Interviewer: The target is an HTH cro/C1-type domain-containing protein: MKNNAIGSNWKDVRAELFSKEEILESDMRVAIMSELIEARNEKGISQKKLEEMSGVSQPVIARMETGKTSPQLDTVLKVLASLGKTLAVVPLEHEQV

The starting minibinder is: SQEAIERVKGQIEILKEIRKDYPTKKGWKKFSKEQKERFLTRMDIIIGIIVLRKRLKKLEAEQ

Predicted complex (target, then binder):
Amino acid sequence: MKNNAIGSNWKDVRAELFSKEEILESDMRVAIMSELIEARNEKGISQKKLEEMSGVSQPVIARMETGKTSPQLDTVLKVLASLGKTLAVVPLEHEQV
Amino acid sequence: SQEAIERVKGQIEILKEIRKDYPTKKGWKKFSKEQKERFLTRMDIIIGIIVLRKRLKKLEAEQ
């Protein structure tokens, strides 16, 4: 039995190292990045066009897609709204522990 | 404490090693569903490294 399972796979390591709250935040950031990249690459929306649609500058959009920054909530909402999406506050799942 | 600092440093190195299993690729729009999922997993690991670096900075400031 491994005394330390950190090197076995990412999901086990993440659960060991980070709180549930940190994991939920990371999952949301990745989901937002996925929506942006998918909209641009699959729907043909350029970063320039997305800037025009959302009012968020093109350099900010580019940084959101790389995951190098944690964008402000208002920035995220503006960009998602231009893609017909939004965020909602939902209950945690029944097995939230 | 110095022990906590070294523990977090080791955790960062572990994540960097895991990250090697999820290489980045140019040409995102040509990715299969599996390749997109692996790319997004890499981003999740990068976010974890950022969190650990913030913890390290706080620990070092407490010395």

Every structure and effect here is computed, not measured. Is predicted binding lower or higher after the binder substitutions p.Gln11Leu + p.Leu52Phe?

Designer: Lower. Leu11 keeps glutamine's contact with target Leu17, and Phe52 reaches that residue as well as target Phe18. However, binder Leu15 loses target Phe18 and binder Ile18 loses target Val13, so the added bulk may disturb neighbouring packing. The starting design remains the current lead.

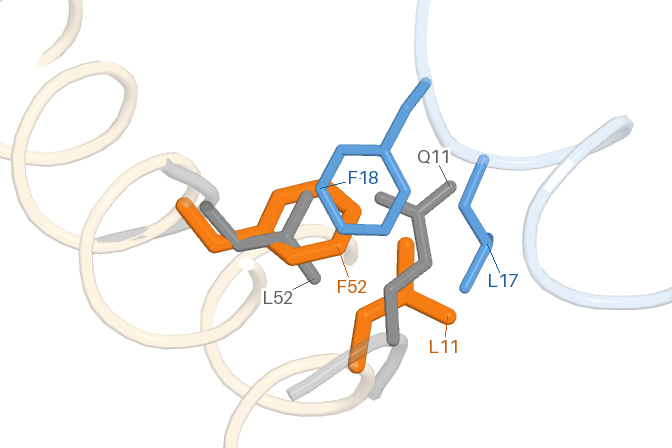
p.Gln11Leu + p.Leu52Phe near target Leu17 and Phe18, with old side chains gray, new ones orange and target residues blue. Throughout, dashed lines are the polar contacts of just the one model drawn; the text goes by what most predictions agree on, which may be fewer bonds.

Interviewer: Is p.Ile47Val + p.Arg55Leu a neutral change for binding?

Designer: No, it's predicted to be detrimental. Val47 still lies against target Ser26 and Arg29. Leu55, though, gives up arginine's salt bridge to target Glu22 and its hydrogen bond to the target's Leu17 backbone. A hydrocarbon side chain can make neither, which probably contributes.

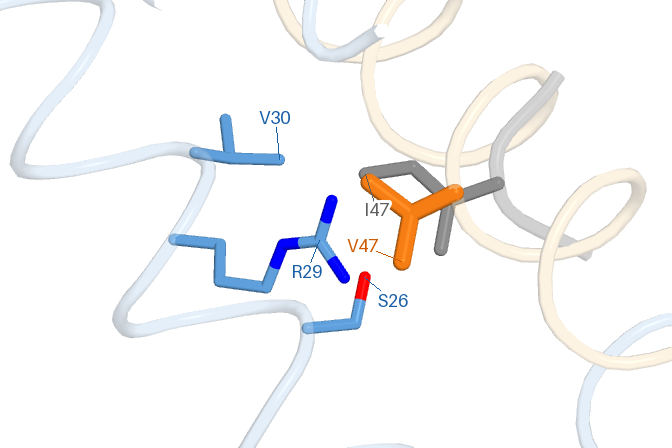
p.Ile47Val beside target Ser26, Arg29 and Val30.

Interviewer: Is the p.Ile18Trp + p.Asp44Gln variant a stronger or weaker binder than the current lead?

Designer: Stronger in the prediction, so both substitutions carry forward. In the first helix, Trp18 extends the contact with target Val13 to Asn9 and Trp10. In the second, Gln44 loses aspartate's salt bridge to target Arg14, but replaces a like-charge encounter with target Asp27 by a hydrogen bond. Broader packing or relieved repulsion could be responsible.

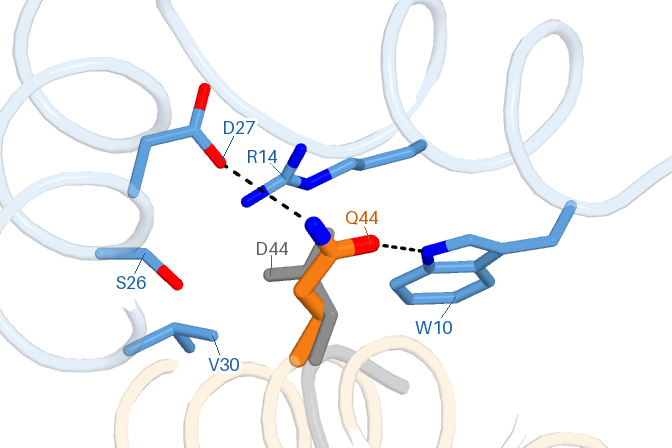
p.Asp44Gln among target Trp10, Arg14, Ser26 and Asp27.

Interviewer: How would you characterise the impact of p.Asp21Glu + p.Lys29Asp on the bound state?

Designer: The modelled bound state is essentially unaltered. Neither acid at binder position 21 engages the target steadily, and Asp29, in the loop, only grazes target Asn41, where lysine rests. Both positions seem peripheral, and the current lead stays.

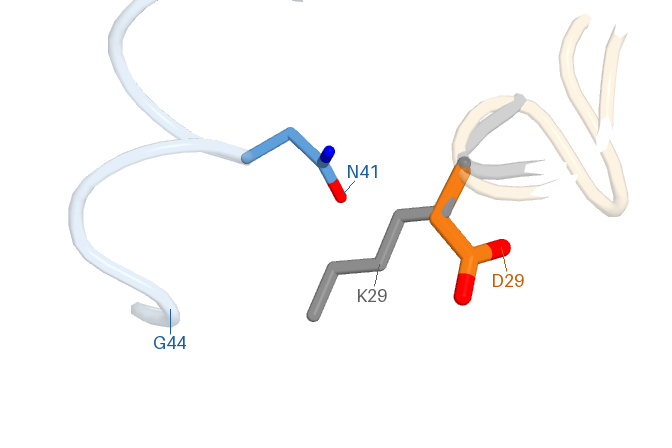
p.Lys29Asp near target Asn41 and Gly44.

Interviewer: Rate p.Ile47Val + p.Arg55Glu: helps, hurts, or neutral?

Designer: Hurts, by prediction. Val47 again keeps its neighbours, while Glu55 loses the links to target Glu22 and Leu17. An acid cannot replace arginine opposite another acid. Still, both Arg55 replacements come with Val47, so the shorter valine may share the blame.

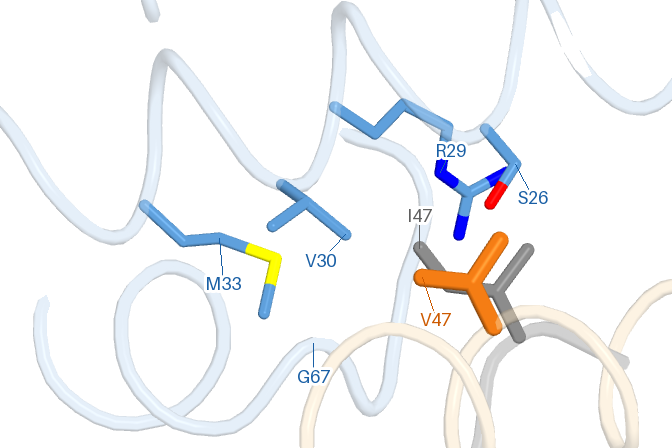
p.Ile47Val with target Ser26, Arg29, Val30 and Gly67.

Interviewer: Does p.Lys25Tyr + p.Ile46Asn impair binding?

Designer: No, it improves predicted binding and becomes the current lead. Where Ile46 only skims the target, Asn46 hydrogen-bonds to the target's Thr66 backbone and nestles against its Gly67 and Lys68. A small amide plausibly suits exposed backbone. Tyr25 has no consistent contact in this model, so lysine's salt bridge to target Glu65 goes, but so does its unfavourable closeness to target Arg40.

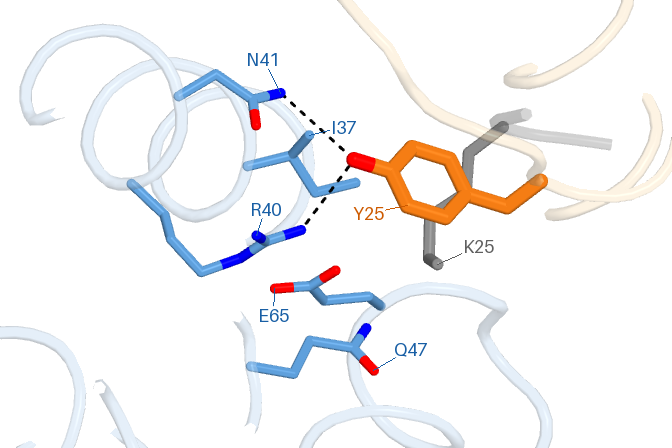
p.Lys25Tyr near target Ile37, Arg40, Asn41 and Glu65.

Interviewer: Is binding lower or higher after p.Tyr22Gln + p.Ile47Thr?

Designer: Much lower, as computed. Binder position 22 is marginal to the interface with either side chain. Thr47 hydrogen-bonds to target Ser26 but gives up isoleucine's fit against target Ser26, Arg29 and Gly67, and binder Met43 also loses that glycine. The lost packing may outweigh the new bond, though an effect of Gln22 on the binder's loop is possible.

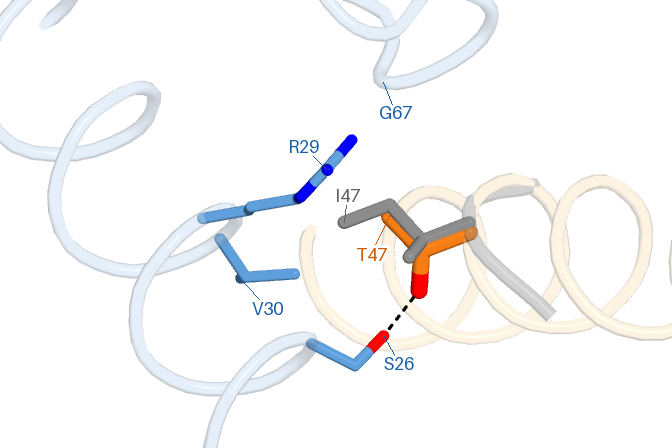
p.Ile47Thr beside target Ser26, Arg29 and Gly67.

Interviewer: Is p.Leu15Met + p.Asn46Leu neutral?

Designer: No, it's predicted to be strongly detrimental. Met15 touches target Trp10 and Phe18, as leucine does. Leu46 is about asparagine's size, but cannot make its hydrogen bond to the target's Thr66 backbone and loses target Gly67 and Lys68. Binder Ile47 and Ile50 also shed contacts with that loop, making position 46 the likelier cause.

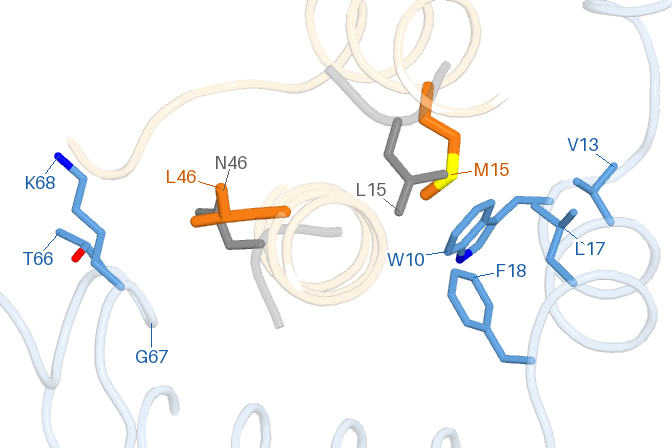
p.Leu15Met + p.Asn46Leu with target Trp10, Phe18, Thr66, Gly67 and Lys68.

Interviewer: Is the p.Met43Lys + p.Leu52Trp variant stronger or weaker than the current lead?

Designer: Far weaker, by prediction. Met43 sits among target Val30, Met33, Thr66 and Gly67. Lys43 retains only Met33 of these and bonds to the target's Glu65 backbone, while binder Asn46 loses its hydrogen bond. Charge probably suits this rather hydrophobic site poorly. Trp52 may add to the cost: as with Phe52, it reaches target Leu17 while binder Leu15 parts from target Phe18.

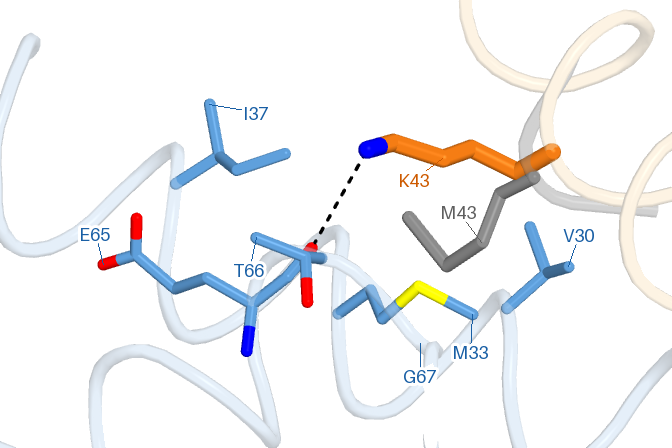
p.Met43Lys among target Val30, Met33, Glu65 and Thr66.

Interviewer: What does p.Ile47Asn + p.Ile50Asn do to the bound state?

Designer: Its computed stability is about the same, so the current lead stands. The isoleucines' packing against target Arg29, Lys68 and Thr69 disappears, but both asparagines hydrogen-bond to the target's Gly67 backbone, and Asn47 also bonds to target Ser26. Well-placed polar contacts apparently compensate here.

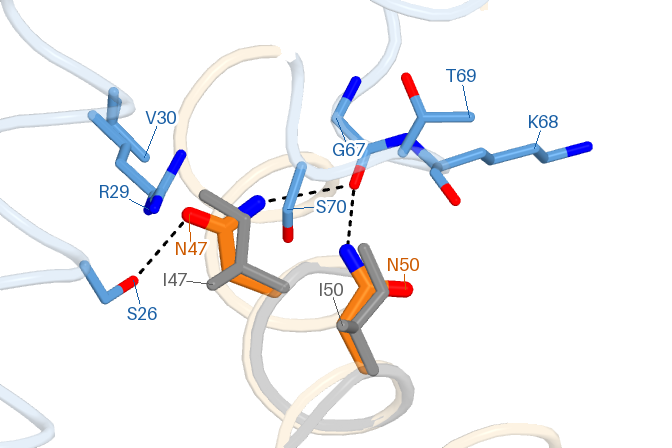
p.Ile47Asn + p.Ile50Asn near target Ser26, Arg29, Gly67 and Lys68.

Interviewer: Does p.Ile45Lys + p.Leu52Ser help, hurt, or neither?

Designer: It hurts predicted binding badly. Lys45 still meets target Trp10, but brings a charge where isoleucine offers only hydrocarbon. Small, polar Ser52 scarcely reaches target Phe18, which leucine covers. Both aromatic rings probably prefer nonpolar partners, though the two effects can't be separated.

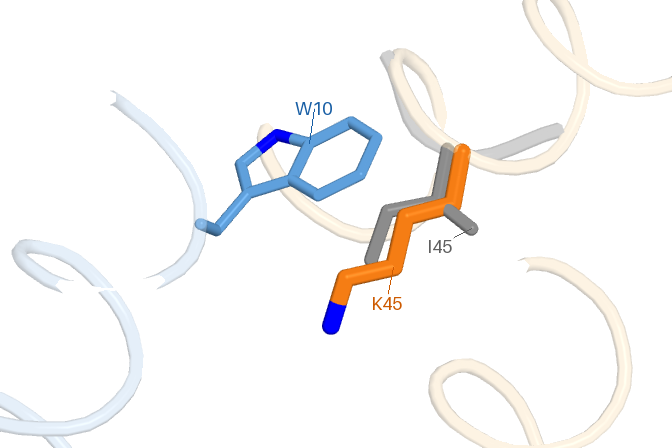
p.Ile45Lys beside target Trp10.

Interviewer: Does p.Phe39Tyr + p.Thr41Ile impair binding?

Designer: No, predicted binding is left intact, and neither substitution is kept. Tyr39 exchanges phenylalanine's contact with target Ile37 for a hydrogen bond to the target's Glu65 backbone, perhaps an even trade. Ile41, branched like threonine, leans on target Trp10 as before.

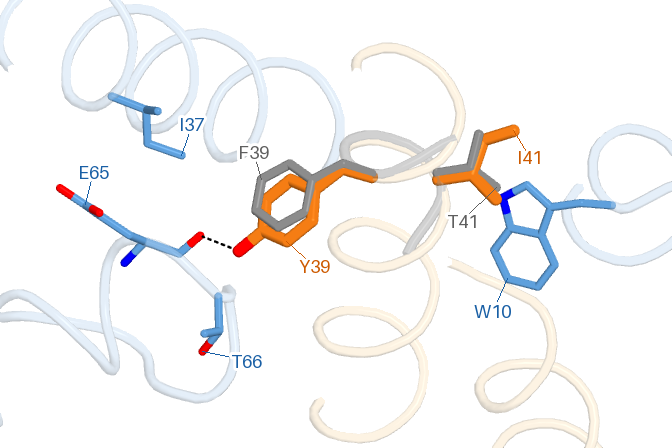
p.Phe39Tyr + p.Thr41Ile with target Trp10, Ile37 and Glu65.

Interviewer: Is binding lower or higher after p.Trp18Ile + p.Trp28Tyr?

Designer: Higher in the model, making this the current lead. In the binder's loop, Tyr28 stays against target Ile37 and replaces tryptophan's packing against target Glu38 and Asn41 with a hydrogen bond to Glu38, a natural pairing for a hydroxyl. The restored Ile18 touches only target Val13. Trp18's wider reach thus seems dispensable, suggesting that Gln44 matters more in their shared gain.

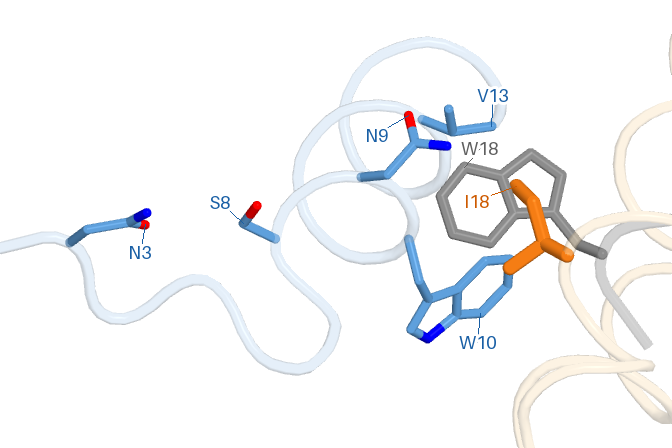
p.Trp18Ile near target Asn3, Asn9, Trp10 and Val13.

Interviewer: Is p.Leu15Ile + p.Ile50Glu a neutral change?

Designer: Yes, neutral as predicted, and it isn't carried forward. Ile15 keeps target Trp10 but loses target Phe18. Glu50 swaps contact with target Lys68 and Thr69 for a salt bridge to target Arg29 and a hydrogen bond to the target's Ser70 backbone. Gains and losses may cancel.

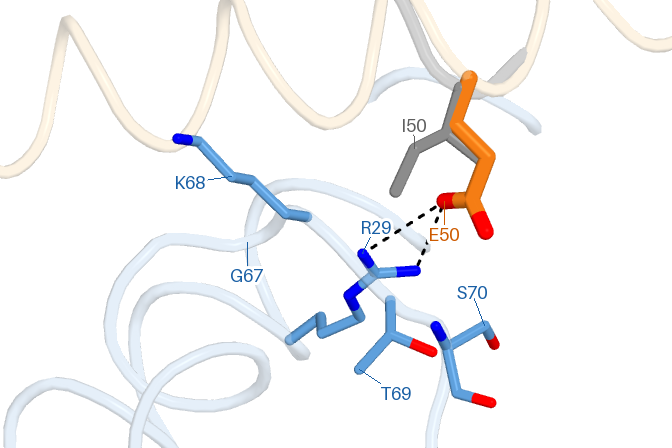
p.Ile50Glu beside target Arg29, Lys68, Thr69 and Ser70.

Interviewer: Is the p.Gln44Asp + p.Gly48Val variant a stronger or weaker binder?

Designer: It's expected to be far weaker. Asp44 regains the salt bridge to target Arg14, along with the repulsion from target Asp27. Val48 presses against target Trp10, Arg14 and Phe18, where glycine hardly makes contact, while binder Leu15, Met43 and Ile47 each lose a partner. Valine may wedge the surfaces apart, although aspartate could also contribute.

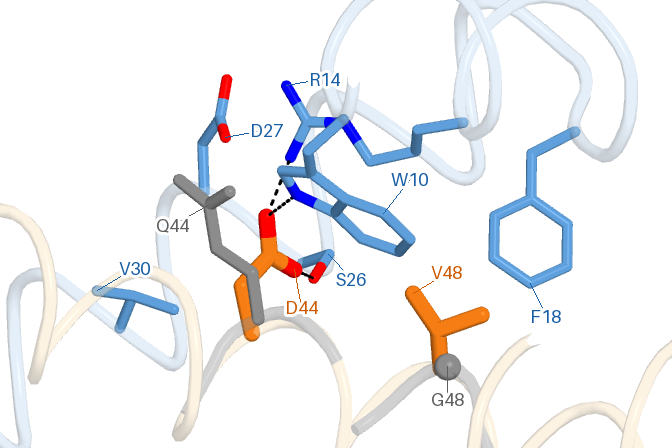
p.Gln44Asp + p.Gly48Val among target Trp10, Arg14, Phe18 and Asp27.

Interviewer: How does p.Ile50Tyr + p.Leu52Lys affect the bound state?

Designer: The modelled bound state is destabilised. Tyr50 shifts along the target's loop from Lys68 toward Ser70. Lys52 bonds to the target's Leu17 backbone but puts a charge near target Phe18, a possible penalty. Farther away, binder Tyr25, which does engage the target in the current lead, loses target Ile37 and Asn41.

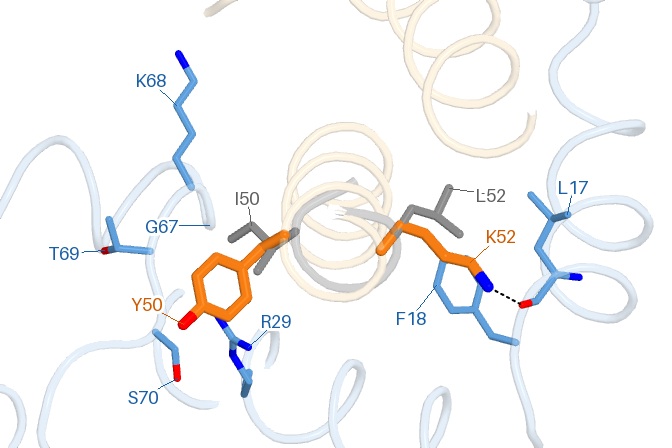
p.Ile50Tyr + p.Leu52Lys with target Leu17, Phe18, Thr69 and Ser70.

Interviewer: How do you rate p.Ile47Tyr + p.Ile50Tyr?

Designer: It hurts, by prediction. Tyr47 adds hydrogen bonds to target Glu25, Arg29 and Gly67, and Tyr50 lies along target Thr69 and Ser70, while binder Met43 loses target Gly67. These contacts don't readily explain the decline; the two rings may simply be too bulky together.

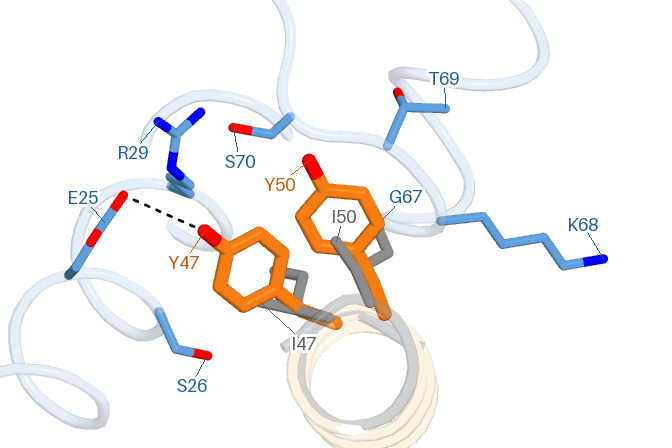
p.Ile47Tyr + p.Ile50Tyr near target Glu25, Arg29, Thr69 and Ser70.

Interviewer: Does p.Asn46Phe + p.Leu52Val impair binding?

Designer: Yes, predicted binding is severely impaired. Phe46 still meets target Gly67 and Lys68, and Val52 still meets target Phe18. What disappears includes the hydrogen bond to target Thr66 and binder Tyr25's bonds to target Arg40 and Asn41. As with Leu46, this suggests that hydrophobic bulk cannot replace the amide.

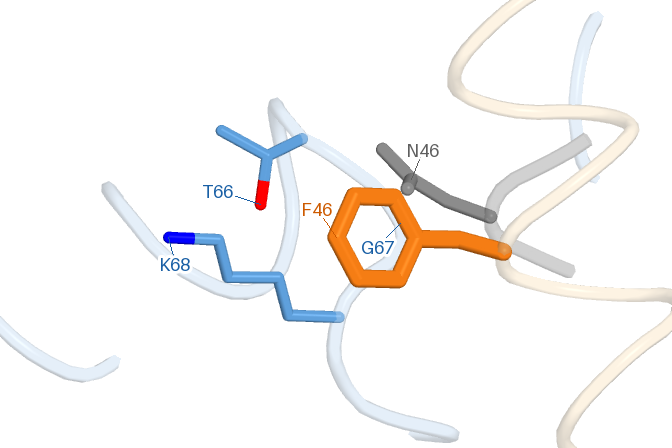
p.Asn46Phe beside target Thr66, Gly67 and Lys68.

Interviewer: Is binding lower or higher after p.Gln44Ser + p.Ile47Val?

Designer: Much lower as computed, and the binder docks differently. Ser44 leaves target Trp10 and Arg14 to bond with target Ser26 and Asp27, while Val47 leaves its usual site for target Trp10. Glutamine's reach may help position the helix, but with the whole arrangement changed, neither substitution can be singled out.

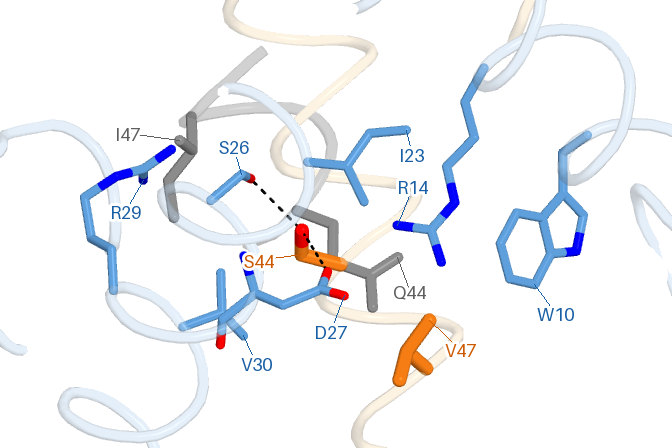
p.Gln44Ser + p.Ile47Val among target Trp10, Arg14, Ser26 and Asp27.

Interviewer: Which design is best overall?

Designer: The one carrying p.Lys25Tyr + p.Trp28Tyr + p.Asp44Gln + p.Ile46Asn, predicted to bind far better than the start. Its sequence is: SQEAIERVKGQIEILKEIRKDYPTYKGYKKFSKEQKERFLTRMQINIGIIVLRKRLKKLEAEQ

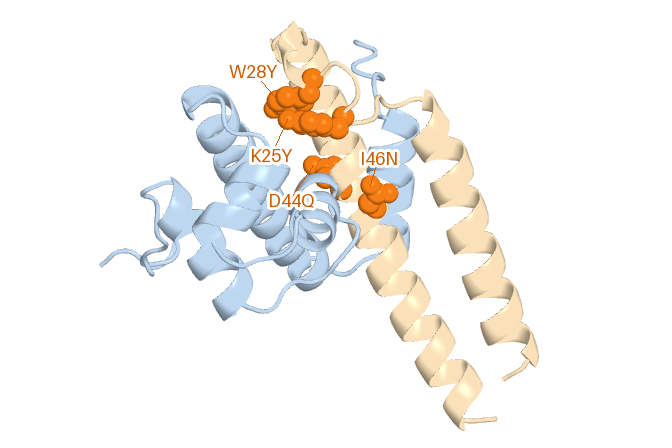
The whole final complex, target pale blue and binder pale orange, with side chains that differ from the start as orange spheres.

Interviewer: What does this target want from a binder?

Designer: Substitutions come in pairs here, so individual preferences are inferences. The predictions favour nonpolar cover for target Trp10, Val13 and Phe18, supplied by binder Leu15, Ile18, Ile45, Val51 and Leu52, with binder Met43 against target Val30 and Met33. They favour neutral amides at binder positions 44 and 46, bonding to target Trp10 and the target's Thr66 backbone, and binder Arg55 opposite target Glu22. In the binder's loop, Tyr25 and Tyr28 rest against target Ile37 while bonding to its polar neighbours. Binder positions 47 and 50 suit isoleucine but tolerate some polar replacements that bond to the target's loop.

On the binder, the predictions argue against lysine at 43, 45 or 52, hydrophobic residues at 46, aspartate or serine at 44, valine or threonine at 47, paired tyrosines at 47 and 50, enlarging Gly48, and making Leu52 either bigger or smaller.